The target is the KEOPS complex Pcc1-like subunit from Euryarchaeota.

Target sequence: MIKMDRKIKLKIYTPNKDIVYKALKMEIDSAPYKKTSTIFENNEDFLYLQISSKDLSALRGTFNSYMNWLKVIMENLDE

Starting nanobody, numbered sequentially along the chain: QVQLQESGGGLVQAGGSLKLSCTASGLTSDRYLLGWFRQIARKKREFVASIVSIDGSTNYLDSVKGRFIISRDDAKNTLYLQMNSLKPEDTAVYYCAALVFIFDSGGRQPYFYWGQGTQVTVSS

Here is the predicted structure of the unmutated complex.
Amino acid sequence: MIKMDRKIKLKIYTPNKDIVYKALKMEIDSAPYKKTSTIFENNEDFLYLQISSKDLSALRGTFNSYMNWLKVIMENLDE
Amino acid sequence: QVQLQESGGGLVQAGGSLKLSCTASGLTSDRYLLGWFRQIARKKREFVASIVSIDGSTNYLDSVKGRFIISRDDAKNTLYLQMNSLKPEDTAVYYCAALVFIFDSGGRQPYFYWGQGTQVTVSS
């Protein structure tokens, strides 16, 4: 049986869309995880983030890292 | 430890210009975002402008686009904000900030560092 990638897809709505994109993109591009693949796009109305992996633990770990990074960035921009 | 020191604030008449400086020390990574924020009296601190270290890309608050220019001098580790066509509503304390990703006990983590602020007052 051929294994399929598991995916997490997010739309991120923020009043600081462009700055959040640039801050997070900087780190995503420089530190890709070996077992995961990331698509991160700055669309007109939202940021699109997709994480894919055949390894569920890797998928969860990458998602948690990105959510923590997003949390810190957004908290400092909204405060 | 990253330390940020602002300078160049002051009093200026509407329509005038000011250039703010921020000297950064302790940046041990080549991957960081530098920016300016401002706090207008009795309001939340708001984003003004940023520049990304690796590609030099910039971002601006809509109300300052075309009037403010962010730049940096890597040789001096100094961030600048050229503020032109100033308006009374630009009156605020301006803060320099740095976002840096640092490895710590929880893995690679983002940290925000803030300067102490410099007052800009635009009189009518």
């Amino acid at each position: 049986m051929i294994k399929m990638d598991r995916k997490i897809k997010l739309k991120i709505y923020t009043p600081n869309k462009d700055i959040v994109y640039k801050a997070l993109k900087m780190e995503i591009d420089s530190a890709p995880y070996k077992k995961t693949s990331t698509i991160f796009e700055n669309n007109e109305d939202f940021l699109y983030l997709q994480i894919s992996s055949k390894d569920l633990s890797a998928l969860r770990g990458t998602f948690n890292s990105y959510m923590n990074w997003l949390k810190v960035i957004m908290e400092n921009l909204d405060e | 430890q990253v330390q940020l020191q602002e300078s160049g604030g002051g009093l200026v008449q509407a329509g005038g210009s000011l250039k703010l400086s921020c000297t950064a020390s302790g940046l041990t990574s080549d991957r960081y975002l530098l920016g300016w924020f401002r706090q207008i009296a009795r309001k939340k601190r708001e984003f003004v402008a940023s520049i990304v270290s690796i590609d030099g890309s910039t971002n601006y608050l809509d109300s300052v686009k075309g009037r403010f220019i962010i730049s940096r001098d890597d040789a001096k580790n100094t961030l600048y904000l050229q503020m032109n066509s100033l308006k009374p509503e630009d009156t605020a304390v301006y803060y320099c900030a740095a976002l840096v990703f640092i490895f710590d006990s929880g893995g690679r983590q983002p940290y925000f560092y803030w300067g102490q602020g410099t007052q800009v007052t635009v009189s009518s």

Every structure and every effect on binding described here is predicted by computation rather than measured.

## Variant 1: T58W + F112T

With T58W + F112T, computed binding goes down sharply from the starting design, our first baseline. There, the backbone of T58 in CDR2 hydrogen-bonds to target K22, and F112 in CDR3 rests on target N76. The variant cannot be placed reliably, so added bulk at one site and a lost ring at the other are both suspects.

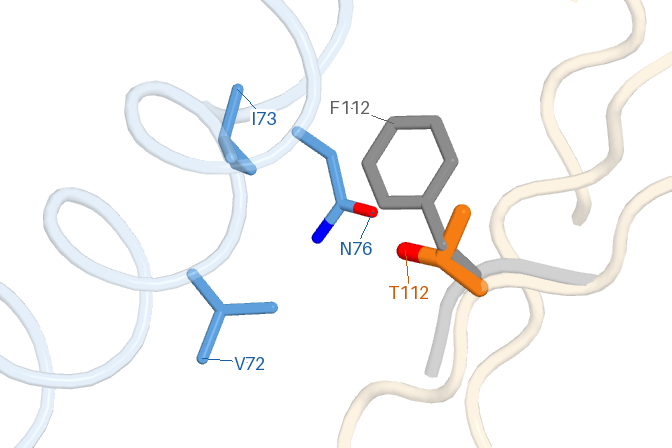
F112T overlaid on the earlier pose, with the old side chain gray, the new one orange and target V72, I73 and N76 blue. Dashes in these pictures mark polar contacts in a single prediction; only those that persist from model to model count as bonds in the text.

## Variant 2: Q109R

Q109R, in CDR3, is level with the baseline by the score. The glutamine hydrogen-bonds to target N68, whereas the arginine finds no lasting partner, which suggests the bond contributes little. The baseline keeps Q109.

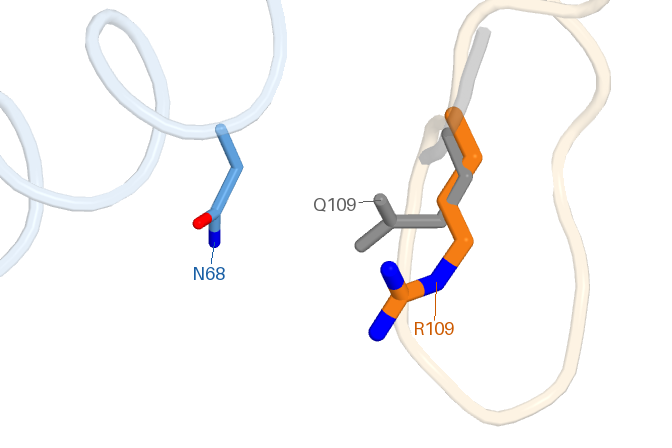
Q109R beside target N68.

## Variant 3: P110R

P110R comes out ahead in the prediction and becomes the baseline. The CDR3 proline offers only nonpolar contact with target W69 and V72. Arginine lies along target N68 and W69, forms a salt bridge with E27, and hydrogen-bonds to the side chain and backbone of S65. Its reach and charged tip probably explain the gain, although neighboring contacts shift too and binder S57 picks up a hydrogen bond to target K22.

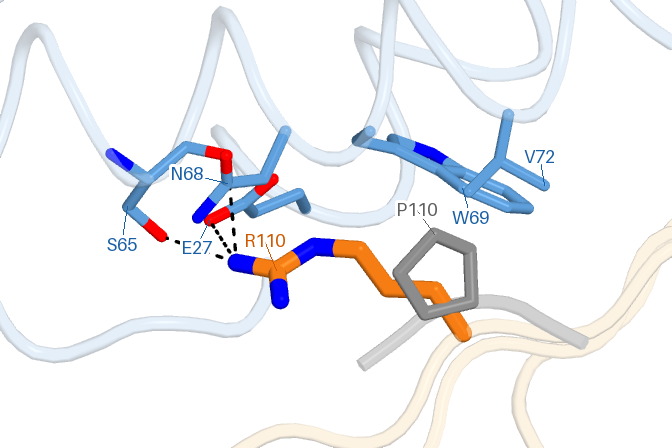
P110R with target E27, S65, N68, W69 and V72.

## Variant 4: S57R

S57R is strongly disfavored by the calculation. It replaces the CDR2 serine bonded to target K22, and no dependable pose emerges. A long, positive side chain is plausibly a poor neighbor for that lysine.

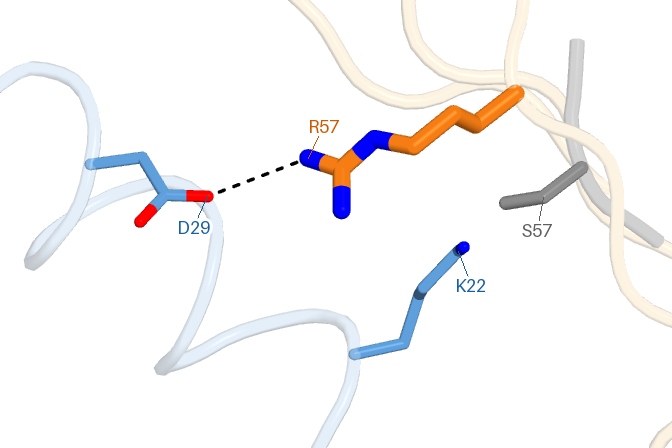
S57R near target K22 and D29.

## Variant 5: V52D

Predicted affinity decreases with V52D. The CDR2 valine sits against target K22, and aspartate keeps that contact while adding a salt bridge. Meanwhile binder L33, N59 and L99 lose touch with target I19, D18 and W69, respectively. The ion pair may not repay those shifts and the cost of stripping water from a carboxylate.

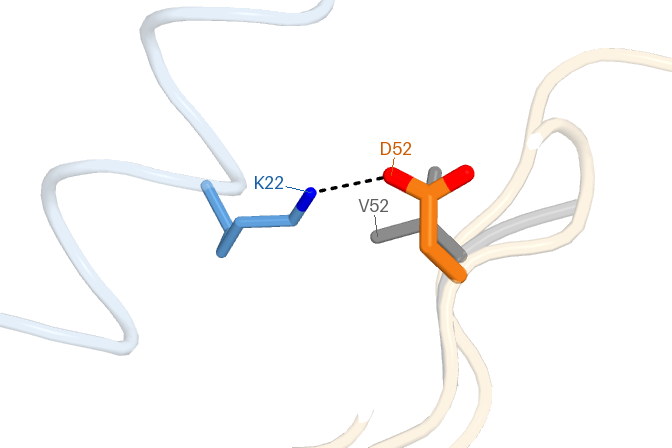
V52D next to target K22.

## Variant 6: V52W

V52W is inferior by the score. Tryptophan extends the valine's contact from target K22 to M26, and binder F101 also gains M26, but binder L33 loses it and binder R108 leaves target Y33. Since neither charge nor bulk helps, a compact nonpolar residue seems to suit position 52.

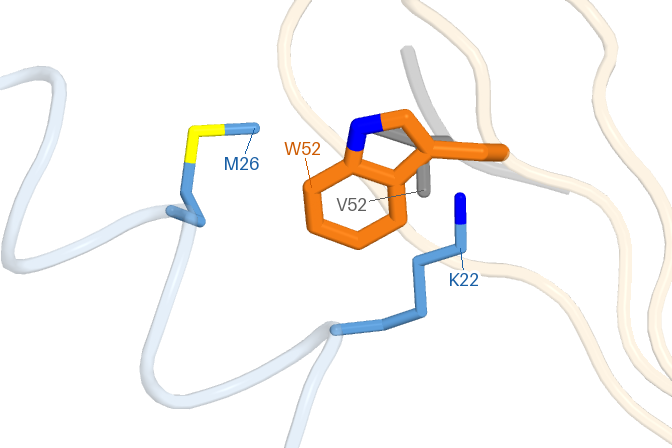
V52W with target K22 and M26.

## Variant 7: L99R

L99R falls far behind in the prediction. In the baseline, this CDR3 leucine leans on target W69. The arginine variant has no trustworthy pose, perhaps because it brings a charge into a largely hydrophobic patch.

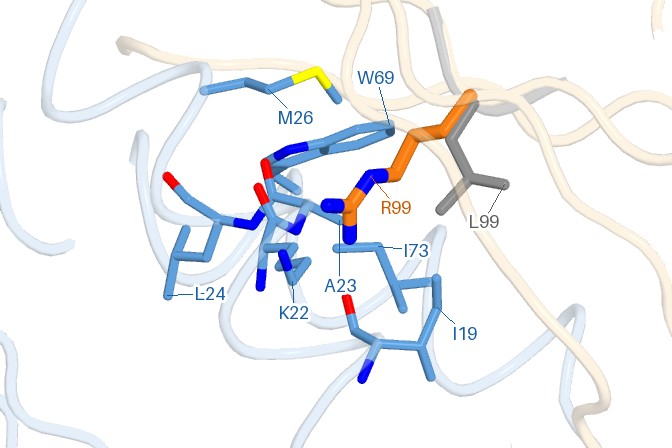
L99R overlaid on the earlier pose, among target I19, K22, A23, L24, M26, W69 and I73.

## Variant 8: S57L

Computed binding goes down with S57L. Leucine only grazes target K22 and cannot reproduce the serine's hydrogen bond, and binder N59 loses target D18. Together with S57R, this suggests a preference for a small polar side chain here.

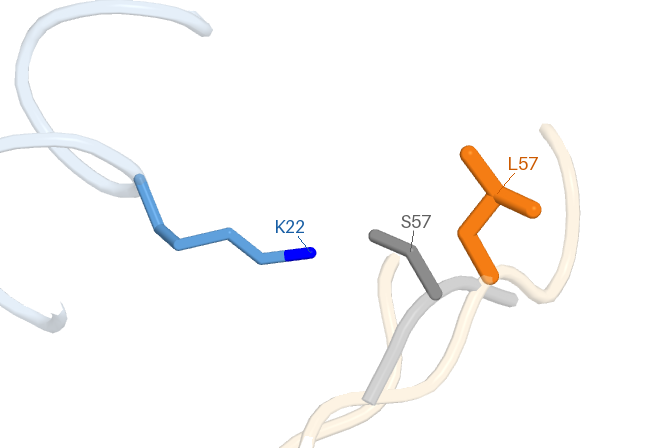
S57L beside target K22.

## Variant 9: L33F

For L33F, predicted affinity decreases steeply. The CDR1 leucine nestles against I19, K22 and M26 on a target helix, while the phenylalanine variant cannot be docked with confidence. Both side chains are hydrophobic, so the ring's size or shape is the likely problem.

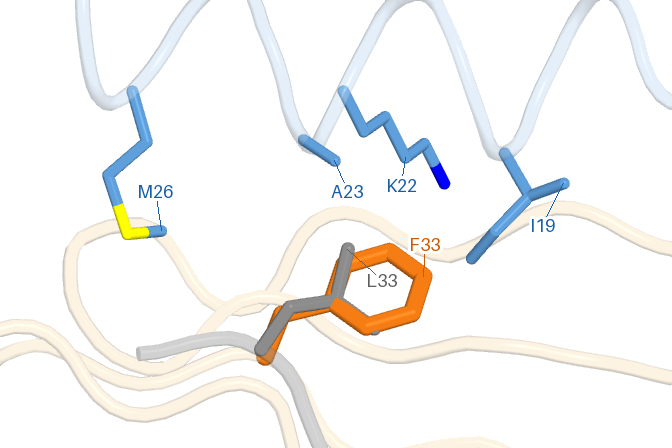
L33F with target I19, K22, A23 and M26.

## Variant 10: R31G

R31G is far inferior by the score. The CDR1 arginine lies against target S30, and without it the pose becomes uncertain. Glycine removes the side chain and may also loosen the loop; either could account for the drop.

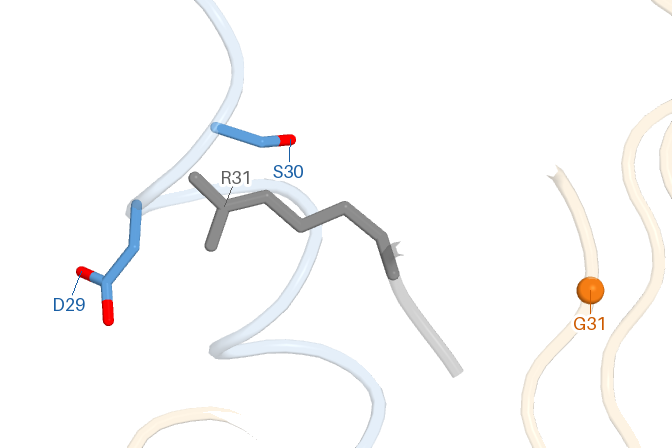
R31G overlaid on the earlier pose, near target D29 and S30.

## Variant 11: F101Y + Y111D

The calculation heavily disfavors F101Y + Y111D, both in CDR3. Baseline F101 contacts target E27 and S30, while Y111 just brushes target W69. With no reliable pose for the pair, the effects of the extra hydroxyl and the new negative charge cannot be separated.

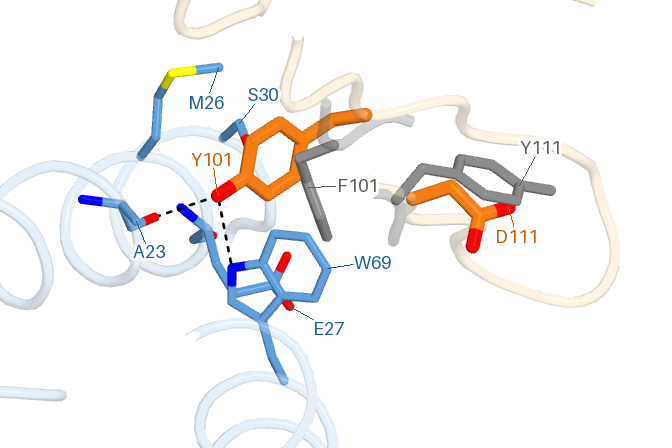
F101Y + Y111D with target A23, M26, E27, S30 and W69.

## Variant 12: L33I

L33I is far superior by the score and joins P110R in the baseline. Isoleucine retains target K22 and M26 and trades I19 for A23. Binder F101 moves from target E27 and S30 toward A23 and M26, binder I54 also reaches M26, and binder R31 lets go of S30. Moving the branch point closer to the backbone seems to give a better hydrophobic fit around this helix, where a ring is poorly tolerated.

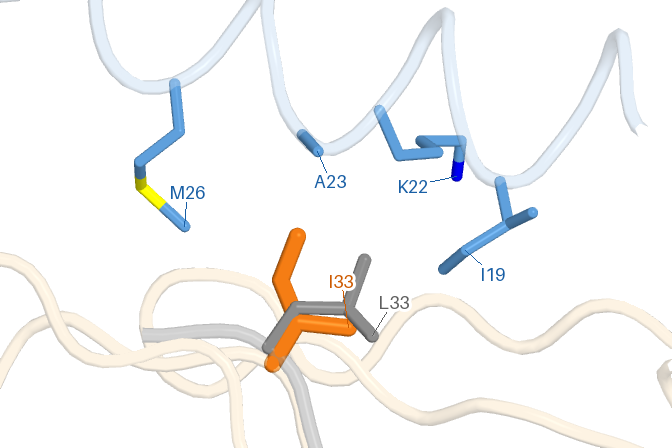
L33I against target I19, K22, A23 and M26.

## Variant 13: R108I

With R108I, computed binding goes down a long way. The CDR3 arginine hydrogen-bonds to the backbone of target E27 and S30 and lies over A31 and P32, where the helix gives way to a loop. Isoleucine touches only E27 and cannot make those bonds, a likely cost in this baseline.

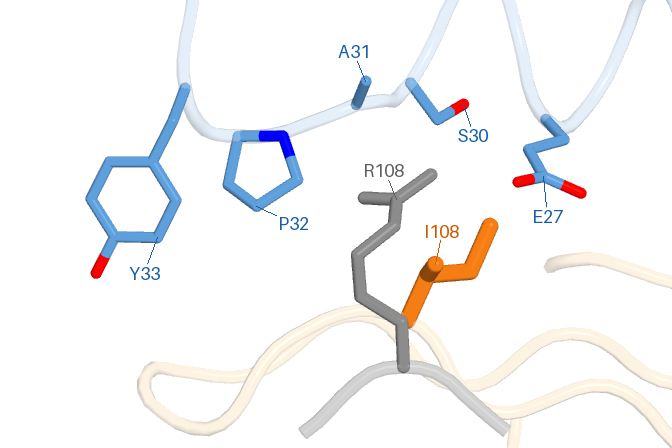
R108I with target E27, S30, A31, P32 and Y33.

## Variant 14: F103R

F103R comes out well behind in the prediction. The CDR3 phenylalanine covers target S30, and the arginine variant yields no convincing pose. A flexible, charged chain may be a poor substitute for that flat nonpolar surface.

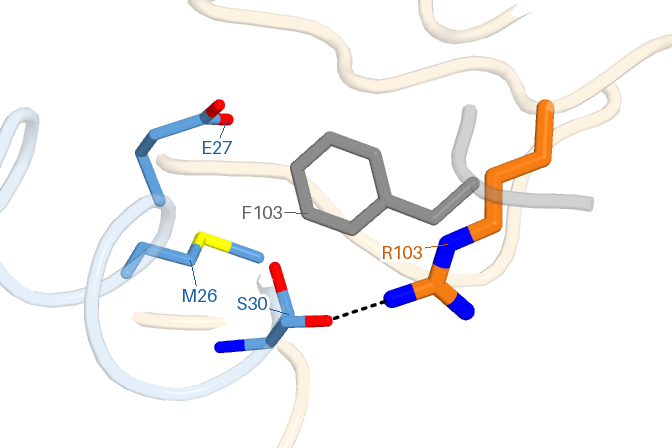
F103R near target M26, E27 and S30.

## Variant 15: F103S

Predicted affinity decreases with F103S, though less severely than with arginine. Serine makes no persistent target contact, and binder R108 loses its hydrogen bonds to the backbone of target E27 and S30. The ring may therefore both cover S30 and help hold CDR3 in shape.

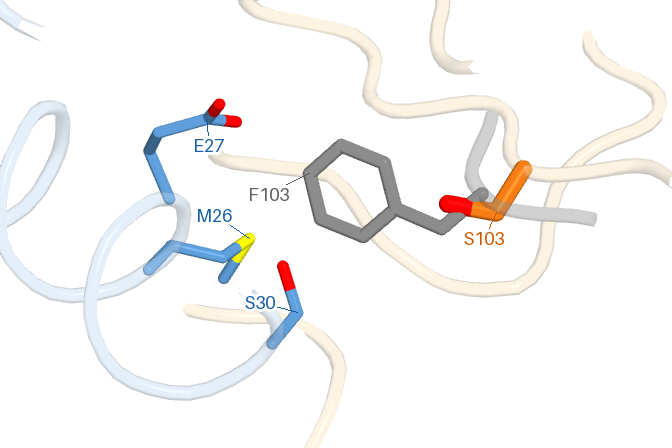
F103S near target M26, E27 and S30.

## Variant 16: N59D + Y111R

N59D + Y111R is strongly disfavored by the calculation. In the baseline, N59 in CDR2 skims target D18 and K22, and Y111 in CDR3 hardly meets target W69. Such light contacts do not explain the large drop, and the variant's pose is too uncertain to implicate either swap.

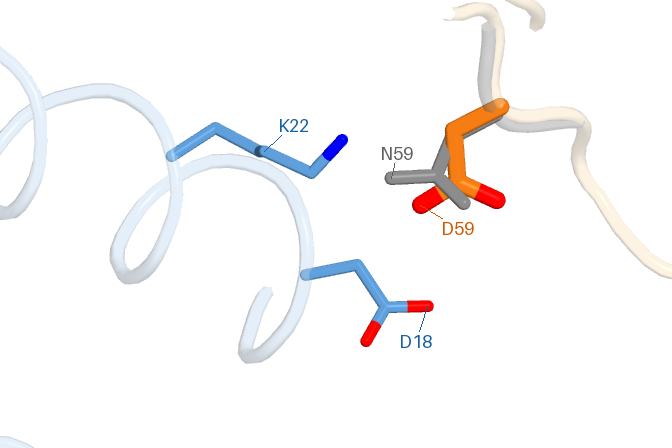
N59D overlaid on the earlier pose, beside target D18 and K22.

## Variant 17: F101L + R108I

Predicted affinity increases greatly with F101L + R108I, and both CDR3 swaps enter the baseline. Leucine keeps the phenylalanine's contacts with target M26 and W69 and exchanges A23 for E27. I108 again touches only E27, without the arginine's backbone bonds. Elsewhere, binder R31 gains target M26 and binder L99 gains I19, while binder I54 loses M26.

R108I alone is strongly disfavored on the same baseline, so adding F101L is what reverses the result, perhaps by letting the loop settle more snugly. F101L is not tested alone, which leaves open whether I108 helps or is merely tolerated beside it.

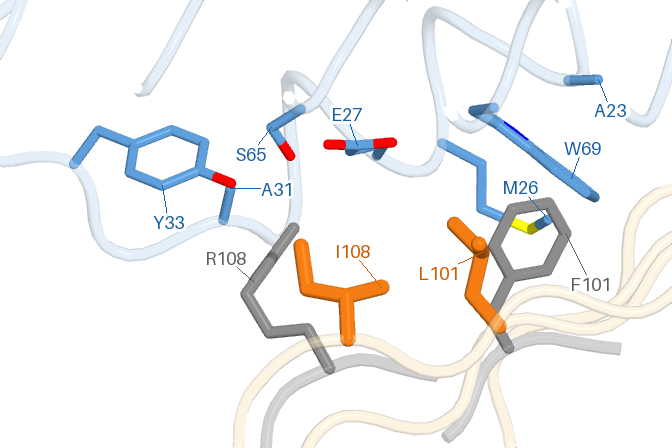
F101L + R108I with target A23, M26, E27, A31, Y33, S65 and W69.

## Variant 18: R31N

R31N drops far behind in the prediction. The CDR1 arginine now rests on target M26 and hydrogen-bonds to S30, whereas the asparagine variant has no credible pose. As with glycine, the replacement is shorter and uncharged, suggesting that arginine's reach or charge matters.

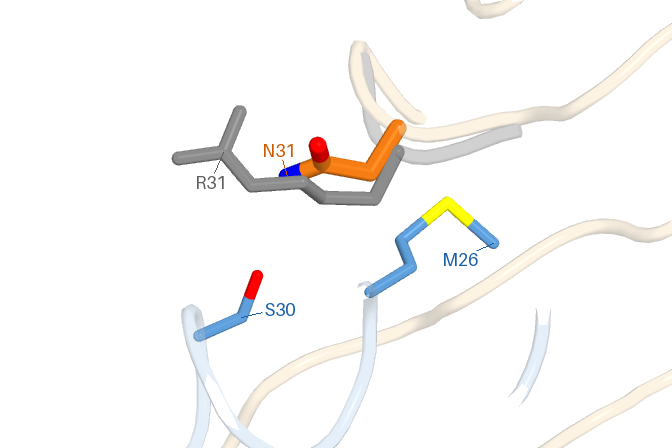
R31N overlaid on the earlier pose, with target M26 and S30.

## What the target wants

The best design is variant 17, carrying L33I + F101L + R108I + P110R. It is far superior to the start by the score, and its interface is modelled with confidence.

Final sequence: QVQLQESGGGLVQAGGSLKLSCTASGLTSDRYILGWFRQIARKKREFVASIVSIDGSTNYLDSVKGRFIISRDDAKNTLYLQMNSLKPEDTAVYYCAALVLIFDSGGIQRYFYWGQGTQVTVSS

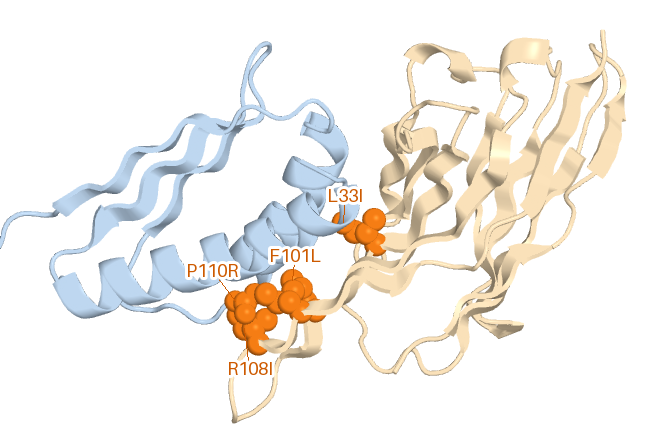
The final complex, with the target pale blue, the binder pale orange and the side chains that differ from the start as orange spheres.

The predictions favor medium-sized aliphatic side chains at the center, where binder I33, L99 and L101 together cover target I19, A23, M26 and W69. Around them, they favor arginine at binder 110 to reach target E27 and S65, and arginine at 31 and phenylalanine at 103 beside target S30. Target K22 is best served by the compact V52 and the small hydrogen-bonding S57. Binder F37, F47, F112 and W114 add aromatic contacts around target I19, N76 and L77, though none is tested on its own.

The calculation disfavors a ring at binder 33, bulk or an acid at 52, larger residues at 57, arginine at 99, shortening R31 and replacing the ring at 103 with a polar or charged group. Isoleucine at 108 is favored only alongside L101, so that pair is best kept together.